User: The target is a DUF1488 domain-containing protein.

Target sequence: MDVATLYEAARNAGLLTAVTVAGTTVQCAFRAPDETVLDGFALSRDYQIDYPASWLTLAVGDTVEVAGNTFQVRDVRAIGDGTERRASLTQL

Starting nanobody: QVQLVESGGGLVQPGGSLRLSCAASGFTFRLYTMNWVRQPPGKGLEWVSAINEDGSTTYYADSVEGRFTIIRDNDKKMVYLQMTSLKTEDTAVYYCARVDAFTLIRLLRGQPPEGQGTQVTVSS

A model of the two together, with the target as the first chain:
């Protein structure tokens, strides 16, 4: 099963979140930073979106809107065989 | 501890009907979107259906839309899958799952489901 098919299942299940970049909206897997044992500190974790490479192209410094908030892309990495992307986001 | 117990599977002829049940415990059931996924023989898991927290929105894979109906009862902490017009390709072990986007993707990649599942076999 290819990556896009997995994400289509998550979209069809109502689990993805709309991410808007440059006026275009794409459904992505979005999560807020985890809380740590130190309470209230998201140590090495930012907001994160995961998505198929074929659905969206992001670069460091891009501005995205998610859930009514504005973020800047801090890092983009390929995961798995390179067909899936993970972007770290800093809230502005 | 989270428990999801599926039941209601069985052997049925093509065109037949079955109703699957999922009994949930160990978490605040009404706060979670619930899903059915299935594993056909020799294949990975595939997503079947989802229902939002209060049951007002339902979702279906294209392959089952119009034939399957997902229902929840928050008072009894139950999820159901009413299956009609069953086809041989519906043969699978069916699991209910509570998932978010990340966990559904991992589940479909092969992470084991939480429940034992219930076998549905559609054969003439």

Model: All structures and outcomes here are computed rather than measured, with each effect judged by comparing predicted interfaces.

User: Numbering each chain sequentially, what happens with valine in place of the binder's Ala101?

Model: The design falls far behind the start in the prediction. Ala101, in the CDR3 loop, rests against target Leu15 and Ala29, whereas the valine design has no reliable placement. The space may be too tight for a branched side chain.

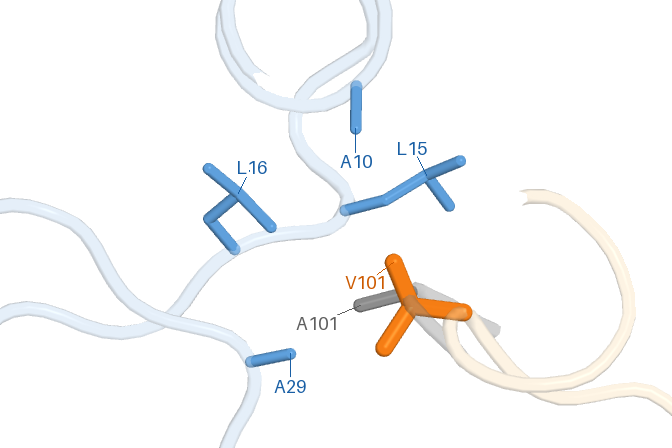
Valine in place of Ala101 near target Leu15 and Ala29, with the old side chain gray, the new one orange and target residues blue. The close-ups each come from a single predicted structure, whose polar contacts are dashed; the description keeps to bonds found in a majority of the models.

User: What about tyrosine in place of Phe102 and tryptophan in place of Leu104?

Model: This underperforms the start in silico. Phe102 lies against target Ala29, Phe30, Arg31 and Asp50, and Leu104 against target Ala10 and Leu15. The new contacts are uncertain, and either the added hydroxyl or the bulky indole could be responsible.

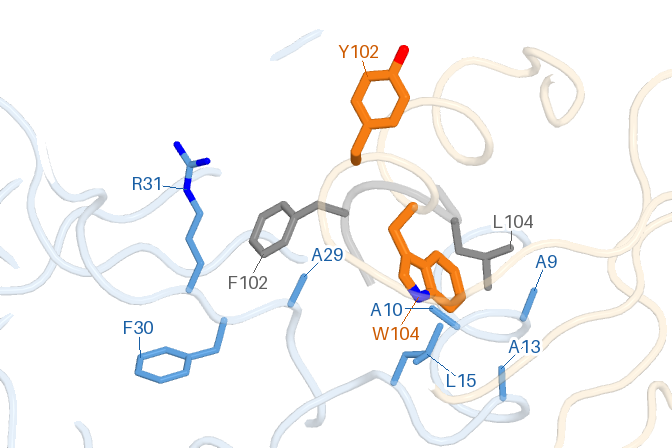
Tyr102 and Trp104 overlaid on the earlier pose, near target Ala10, Leu15, Phe30 and Arg31.

User: And lysine in place of Leu31, with valine in place of Phe102?

Model: The pair comes out far ahead in the prediction and becomes the running best. Binder position 31, in CDR1, makes no steady contact either way. Val102 keeps only the contact with target Arg31, which gains a salt bridge to binder Asp100 and a hydrogen bond to binder Thr103. Binder Arg109 also pairs with target Asp81. A smaller residue may make room for these polar contacts, but neither substitution can be credited alone.

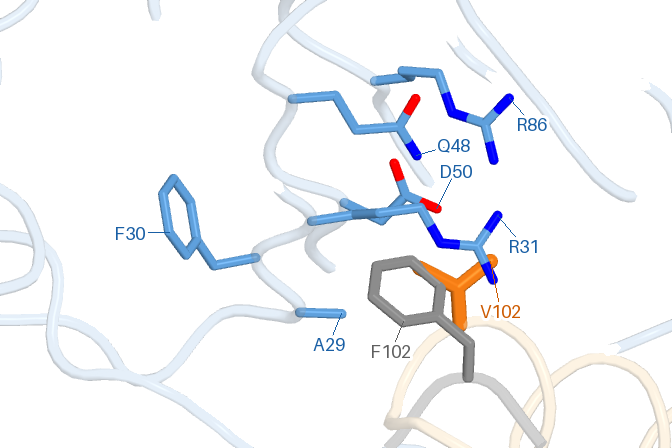
Valine in place of Phe102, near target Ala29, Phe30, Arg31 and Asp50.

User: How do lysine in place of Thr103 and tryptophan in place of Ile105 fare?

Model: They greatly underperform the running best in silico. Thr103 hydrogen-bonds to target Arg31, and Ile105 nestles against Leu6, Tyr7 and Ala10 on a target helix. No dependable pose emerges afterward, perhaps because lysine repels the arginine or tryptophan crowds the helix.

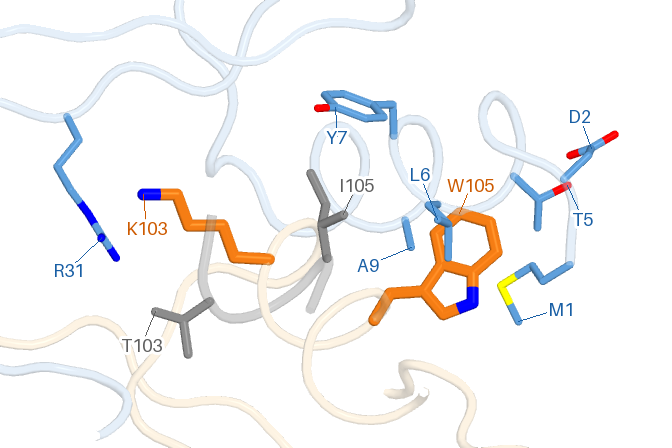
Lys103 and Trp105 overlaid on the earlier pose, near target Leu6, Tyr7 and Arg31.

User: What about tryptophan in place of Asp100 and valine in place of Ile105?

Model: This design lands far behind in the prediction, with its placement unresolved. Asp100 touches target Leu38 and forms a salt bridge with target Arg31 that tryptophan cannot make, while valine offers the helix less surface. Either could matter.

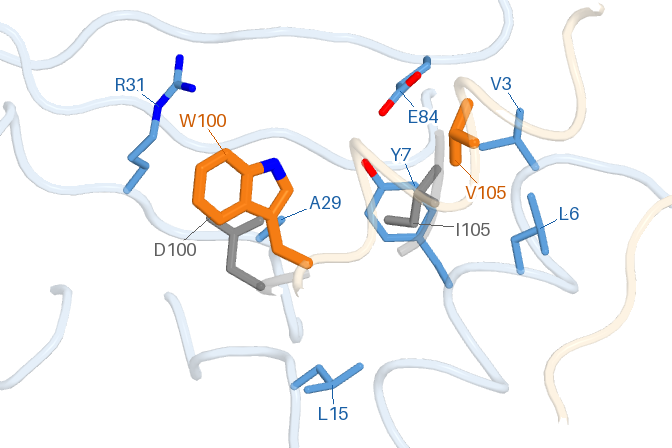
Trp100 and Val105, with target Leu6, Tyr7, Leu15 and Arg31.

User: And asparagine in place of Asp100, alone?

Model: It underperforms in silico. Asn100 only grazes target Leu15, giving up the Arg31 salt bridge and Leu38 contact. The links from binder Thr103 to target Arg31 and binder Arg109 to target Asp81 also disappear. Since asparagine is similar in size but neutral, the charge probably helps in this design.

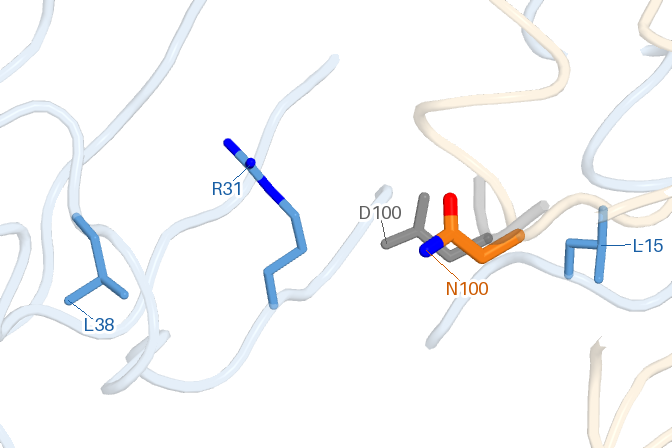
Asparagine in place of Asp100, with target Leu15, Arg31 and Leu38.

User: What follows from tyrosine in place of Arg98 and threonine in place of Arg106?

Model: The prediction puts this far behind. At the base of CDR3, Tyr98 keeps arginine's contact with target Leu38 but loses its hydrogen bond to the backbone of target Val37. Thr106 removes a positive charge near target Arg86 and makes no steady contact. Binder Arg109 also loses target Asp81, so the losses may outweigh any relief from repulsion.

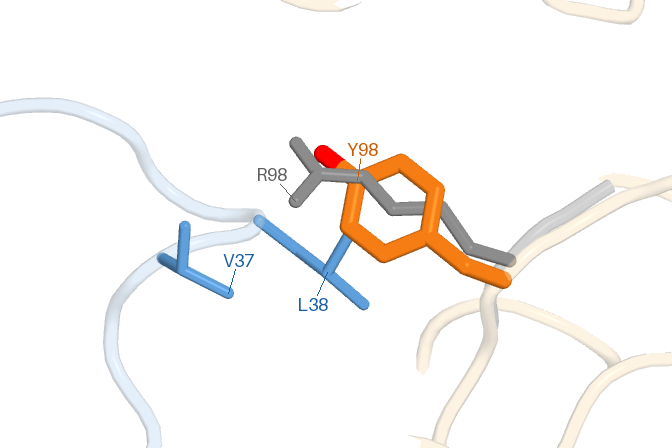
Tyrosine in place of Arg98, beside target Val37 and Leu38.

User: How about tyrosine in place of both Asp100 and Leu104?

Model: It underperforms by a wide margin in silico, and no trustworthy pose forms. Tyr100 lacks the charge that pairs with target Arg31, and Tyr104 may be too large for leucine's spot against target Ala10 and Leu15.

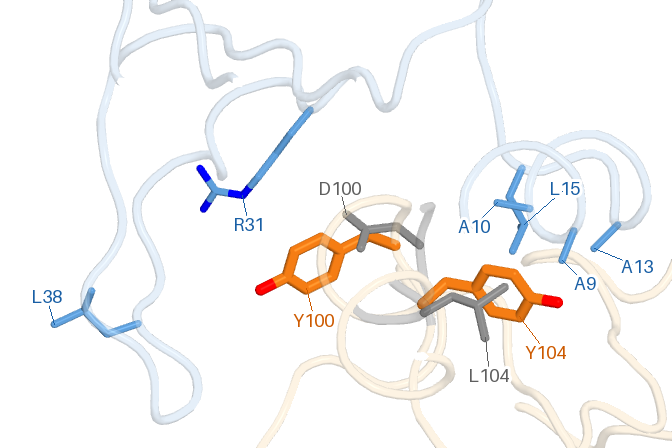
Tyr100 and Tyr104, with target Ala10, Leu15, Arg31 and Leu38.

User: And aspartate in place of Tyr32, with tryptophan in place of Tyr59?

Model: That comes out far behind in the prediction. Tyr32, in CDR1, hydrogen-bonds to target Thr36 and touches Leu38, while Tyr59, at the edge of CDR2, covers target Asn12, Ala13 and Gly14. The replacements cannot be placed reliably. A charge beside leucine or a larger ring at the helix end might fit poorly.

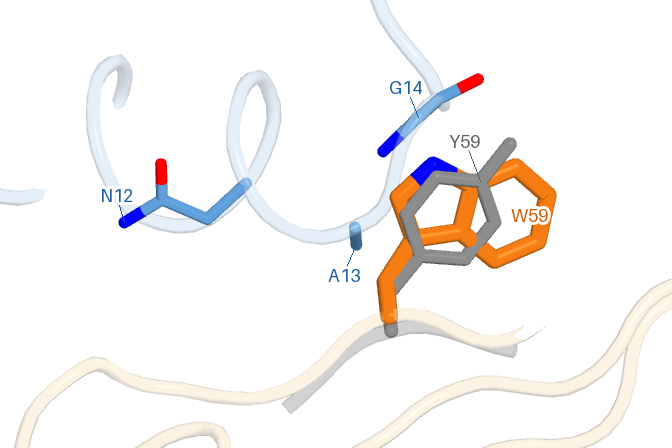
Tryptophan in place of Tyr59, beside target Asn12, Ala13 and Gly14.

User: What about isoleucine in place of Thr33 and leucine in place of Ile105?

Model: The design heavily underperforms in silico. Thr33 touches target Leu15 and Ile105 meets the target helix, but the new arrangement is uncertain. Both replacements are hydrophobic, like those surfaces, so shape may be the difficulty.

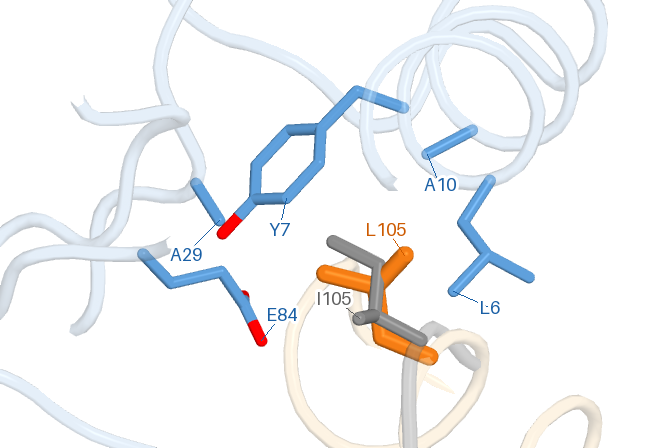
Leucine in place of Ile105, near target Leu6, Tyr7 and Ala10.

User: What does isoleucine in place of Leu108 do?

Model: It drops the design far behind in the prediction. Leu108 leans on target Leu6, whereas the isoleucine design finds no convincing pose. Branching closer to the backbone may disturb that packing or the shape of CDR3.

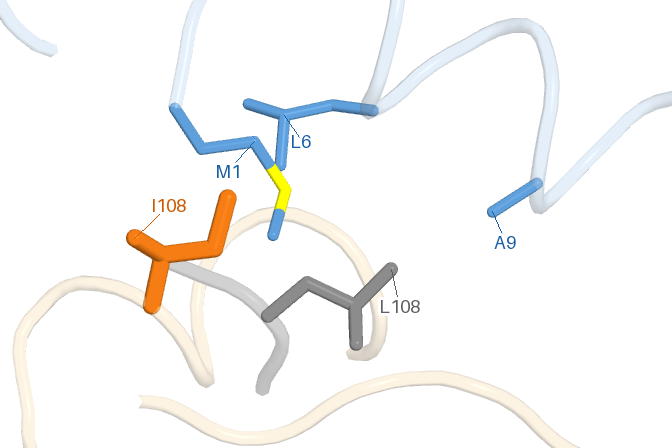
Ile108 overlaid on the earlier pose, near target Met1, Leu6 and Ala9.

User: And leucine in place of Ile105 by itself?

Model: It greatly underperforms in silico. Leucine still reaches target Leu6 and Tyr7 but misses Ala10, and binder Arg109 loses its salt bridge to target Asp81. The two side chains are isomers, which suggests that this patch favors isoleucine's particular shape.

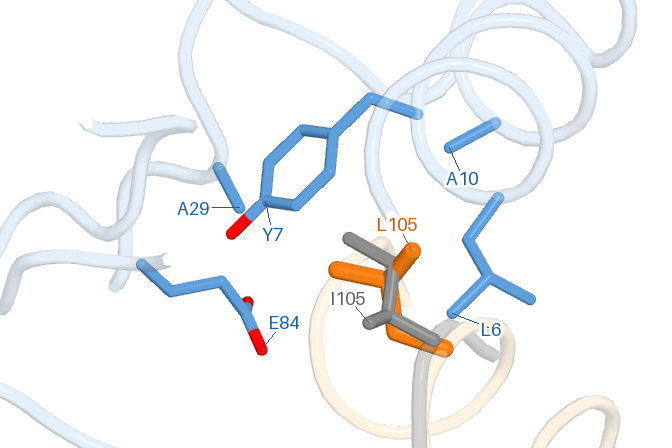
Leucine in place of Ile105, with target Leu6, Tyr7, Ala10 and Glu84.

User: How does glycine in place of Gln111 fare?

Model: It outperforms the running best in silico and is carried forward. Gln111, late in CDR3, only brushes target Asp39, and glycine has no steady contact. Binder Arg106 no longer sits near target Arg86, though binder Thr103 loses its hydrogen bond to target Arg31. Glycine's flexibility may let the loop ease the repulsion between those two nearby arginines, 106 and 86.

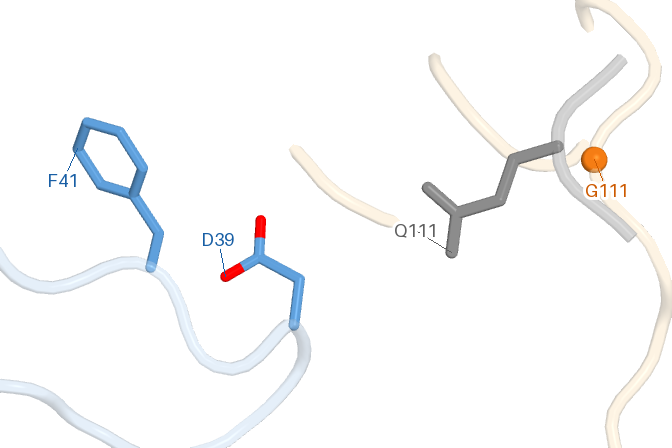
Glycine in place of Gln111, near target Asp39 and Phe41.

User: What about phenylalanine in place of Val102 and lysine in place of Pro112?

Model: This comes out ahead in the prediction and becomes the running best. Where valine touches only target Arg31, phenylalanine also regains Ala29, Phe30 and Asp50. Position 112 has no steady contact before or after. The salt bridges from binder Asp100 to target Arg31 and binder Arg109 to target Asp81 are lost, and broader packing may compensate. However, swaps in both directions at 102 accompany gains, each alongside a new lysine, so neither residue is shown to be superior.

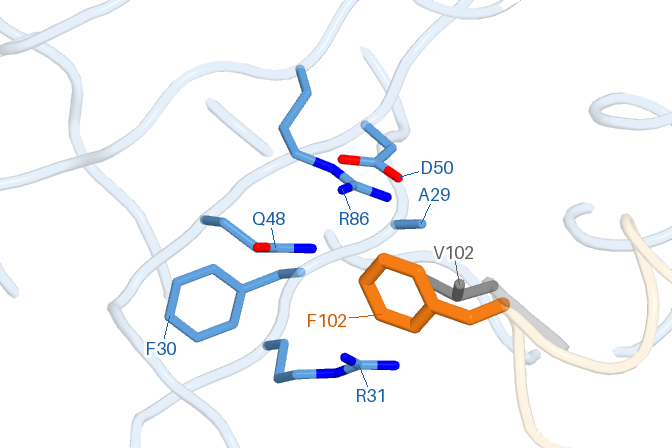
Phenylalanine in place of Val102, near target Ala29, Phe30, Arg31 and Asp50.

User: And glutamine in place of Tyr59, with serine in place of Ile105?

Model: The pair trails far behind in the prediction, without a reliable pose. Tyr59 covers target Asn12 through Gly14, and Ile105 meets target Leu6, Tyr7 and Ala10. Small, polar serine probably suits that hydrophobic patch poorly, though glutamine may contribute.

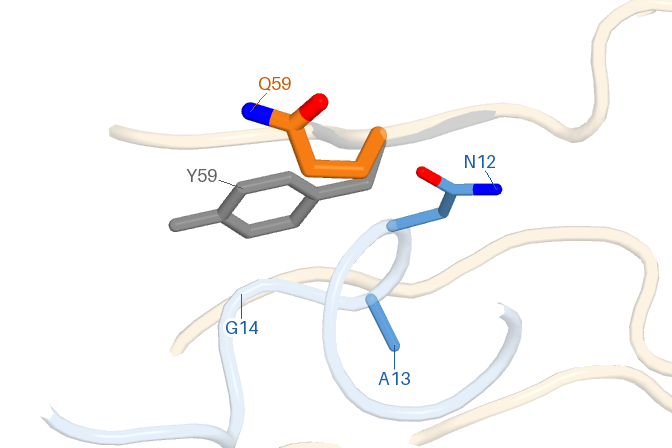
Gln59 overlaid on the earlier pose, beside target Asn12, Ala13 and Gly14.

User: What happens with asparagine in place of Tyr59?

Model: It comes out about level in silico, so the running best keeps tyrosine. Asn59 gives up target Ala13 and Gly14 but still touches Asn12 and adds a hydrogen bond to its backbone, plausibly an even trade.

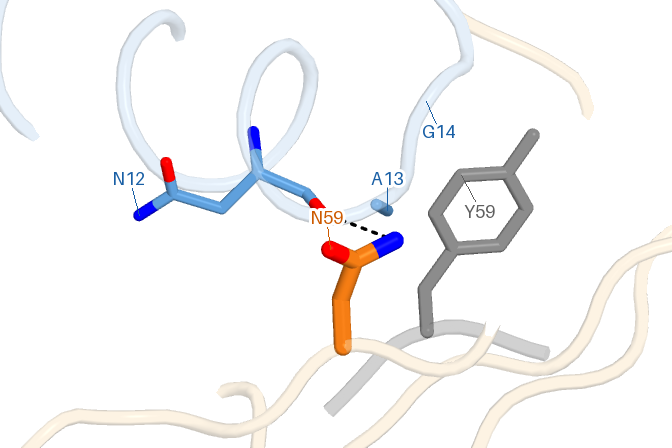
Asparagine in place of Tyr59, beside target Asn12, Ala13 and Gly14.

User: Which design ranks highest overall?

Model: The overall best is: QVQLVESGGGLVQPGGSLRLSCAASGFTFRKYTMNWVRQPPGKGLEWVSAINEDGSTTYYADSVEGRFTIIRDNDKKMVYLQMTSLKTEDTAVYYCARVDAFTLIRLLRGGKPEGQGTQVTVSS

It far outperforms the start in silico, with a confidently predicted interface. It carries lysine in place of Leu31, glycine in place of Gln111 and lysine in place of Pro112, with Phe102 as in the start. None of the three new residues steadily touches the target, so direct contacts do not explain the gain.

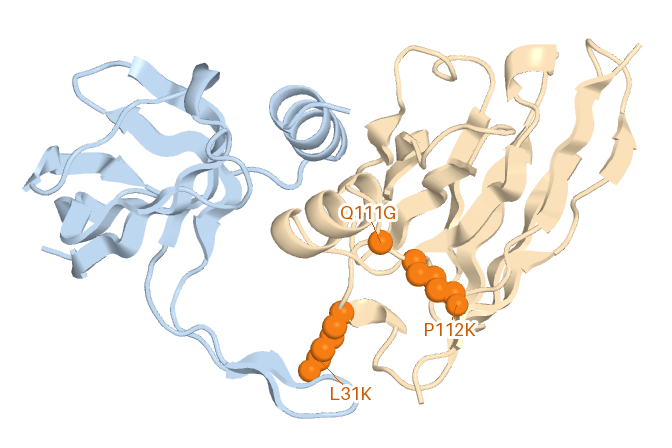
The final complex, with the target pale blue, the binder pale orange and side chains that differ from the start as orange spheres.

User: What does this target want from a binder?

Model: The predictions favor closely fitted hydrophobic side chains in CDR3: isoleucine at 105 against target Leu6, Tyr7 and Ala10, leucine at 104 against target Ala10 and Leu15, and a small alanine at 101 against target Leu15 and Ala29. Near target Arg31, they accept either broad packing by Phe102, or Val102 with a salt bridge from Asp100.

Around this core, binder Tyr32 and Arg98 meet target Leu38, binder Thr33 meets target Leu15, and binder Arg109 pairs with target Glu84. Binder Trp47, Ala50 and Tyr59 cover the helix end around target Ala13, with asparagine tolerated at 59.

The predictions disfavor valine at 101, swapping leucine and isoleucine at 105 or 108, and neutralizing Asp100 alongside Val102. Bulky aromatics at 100, 104 and 105 also look best avoided, although that evidence comes only from paired substitutions.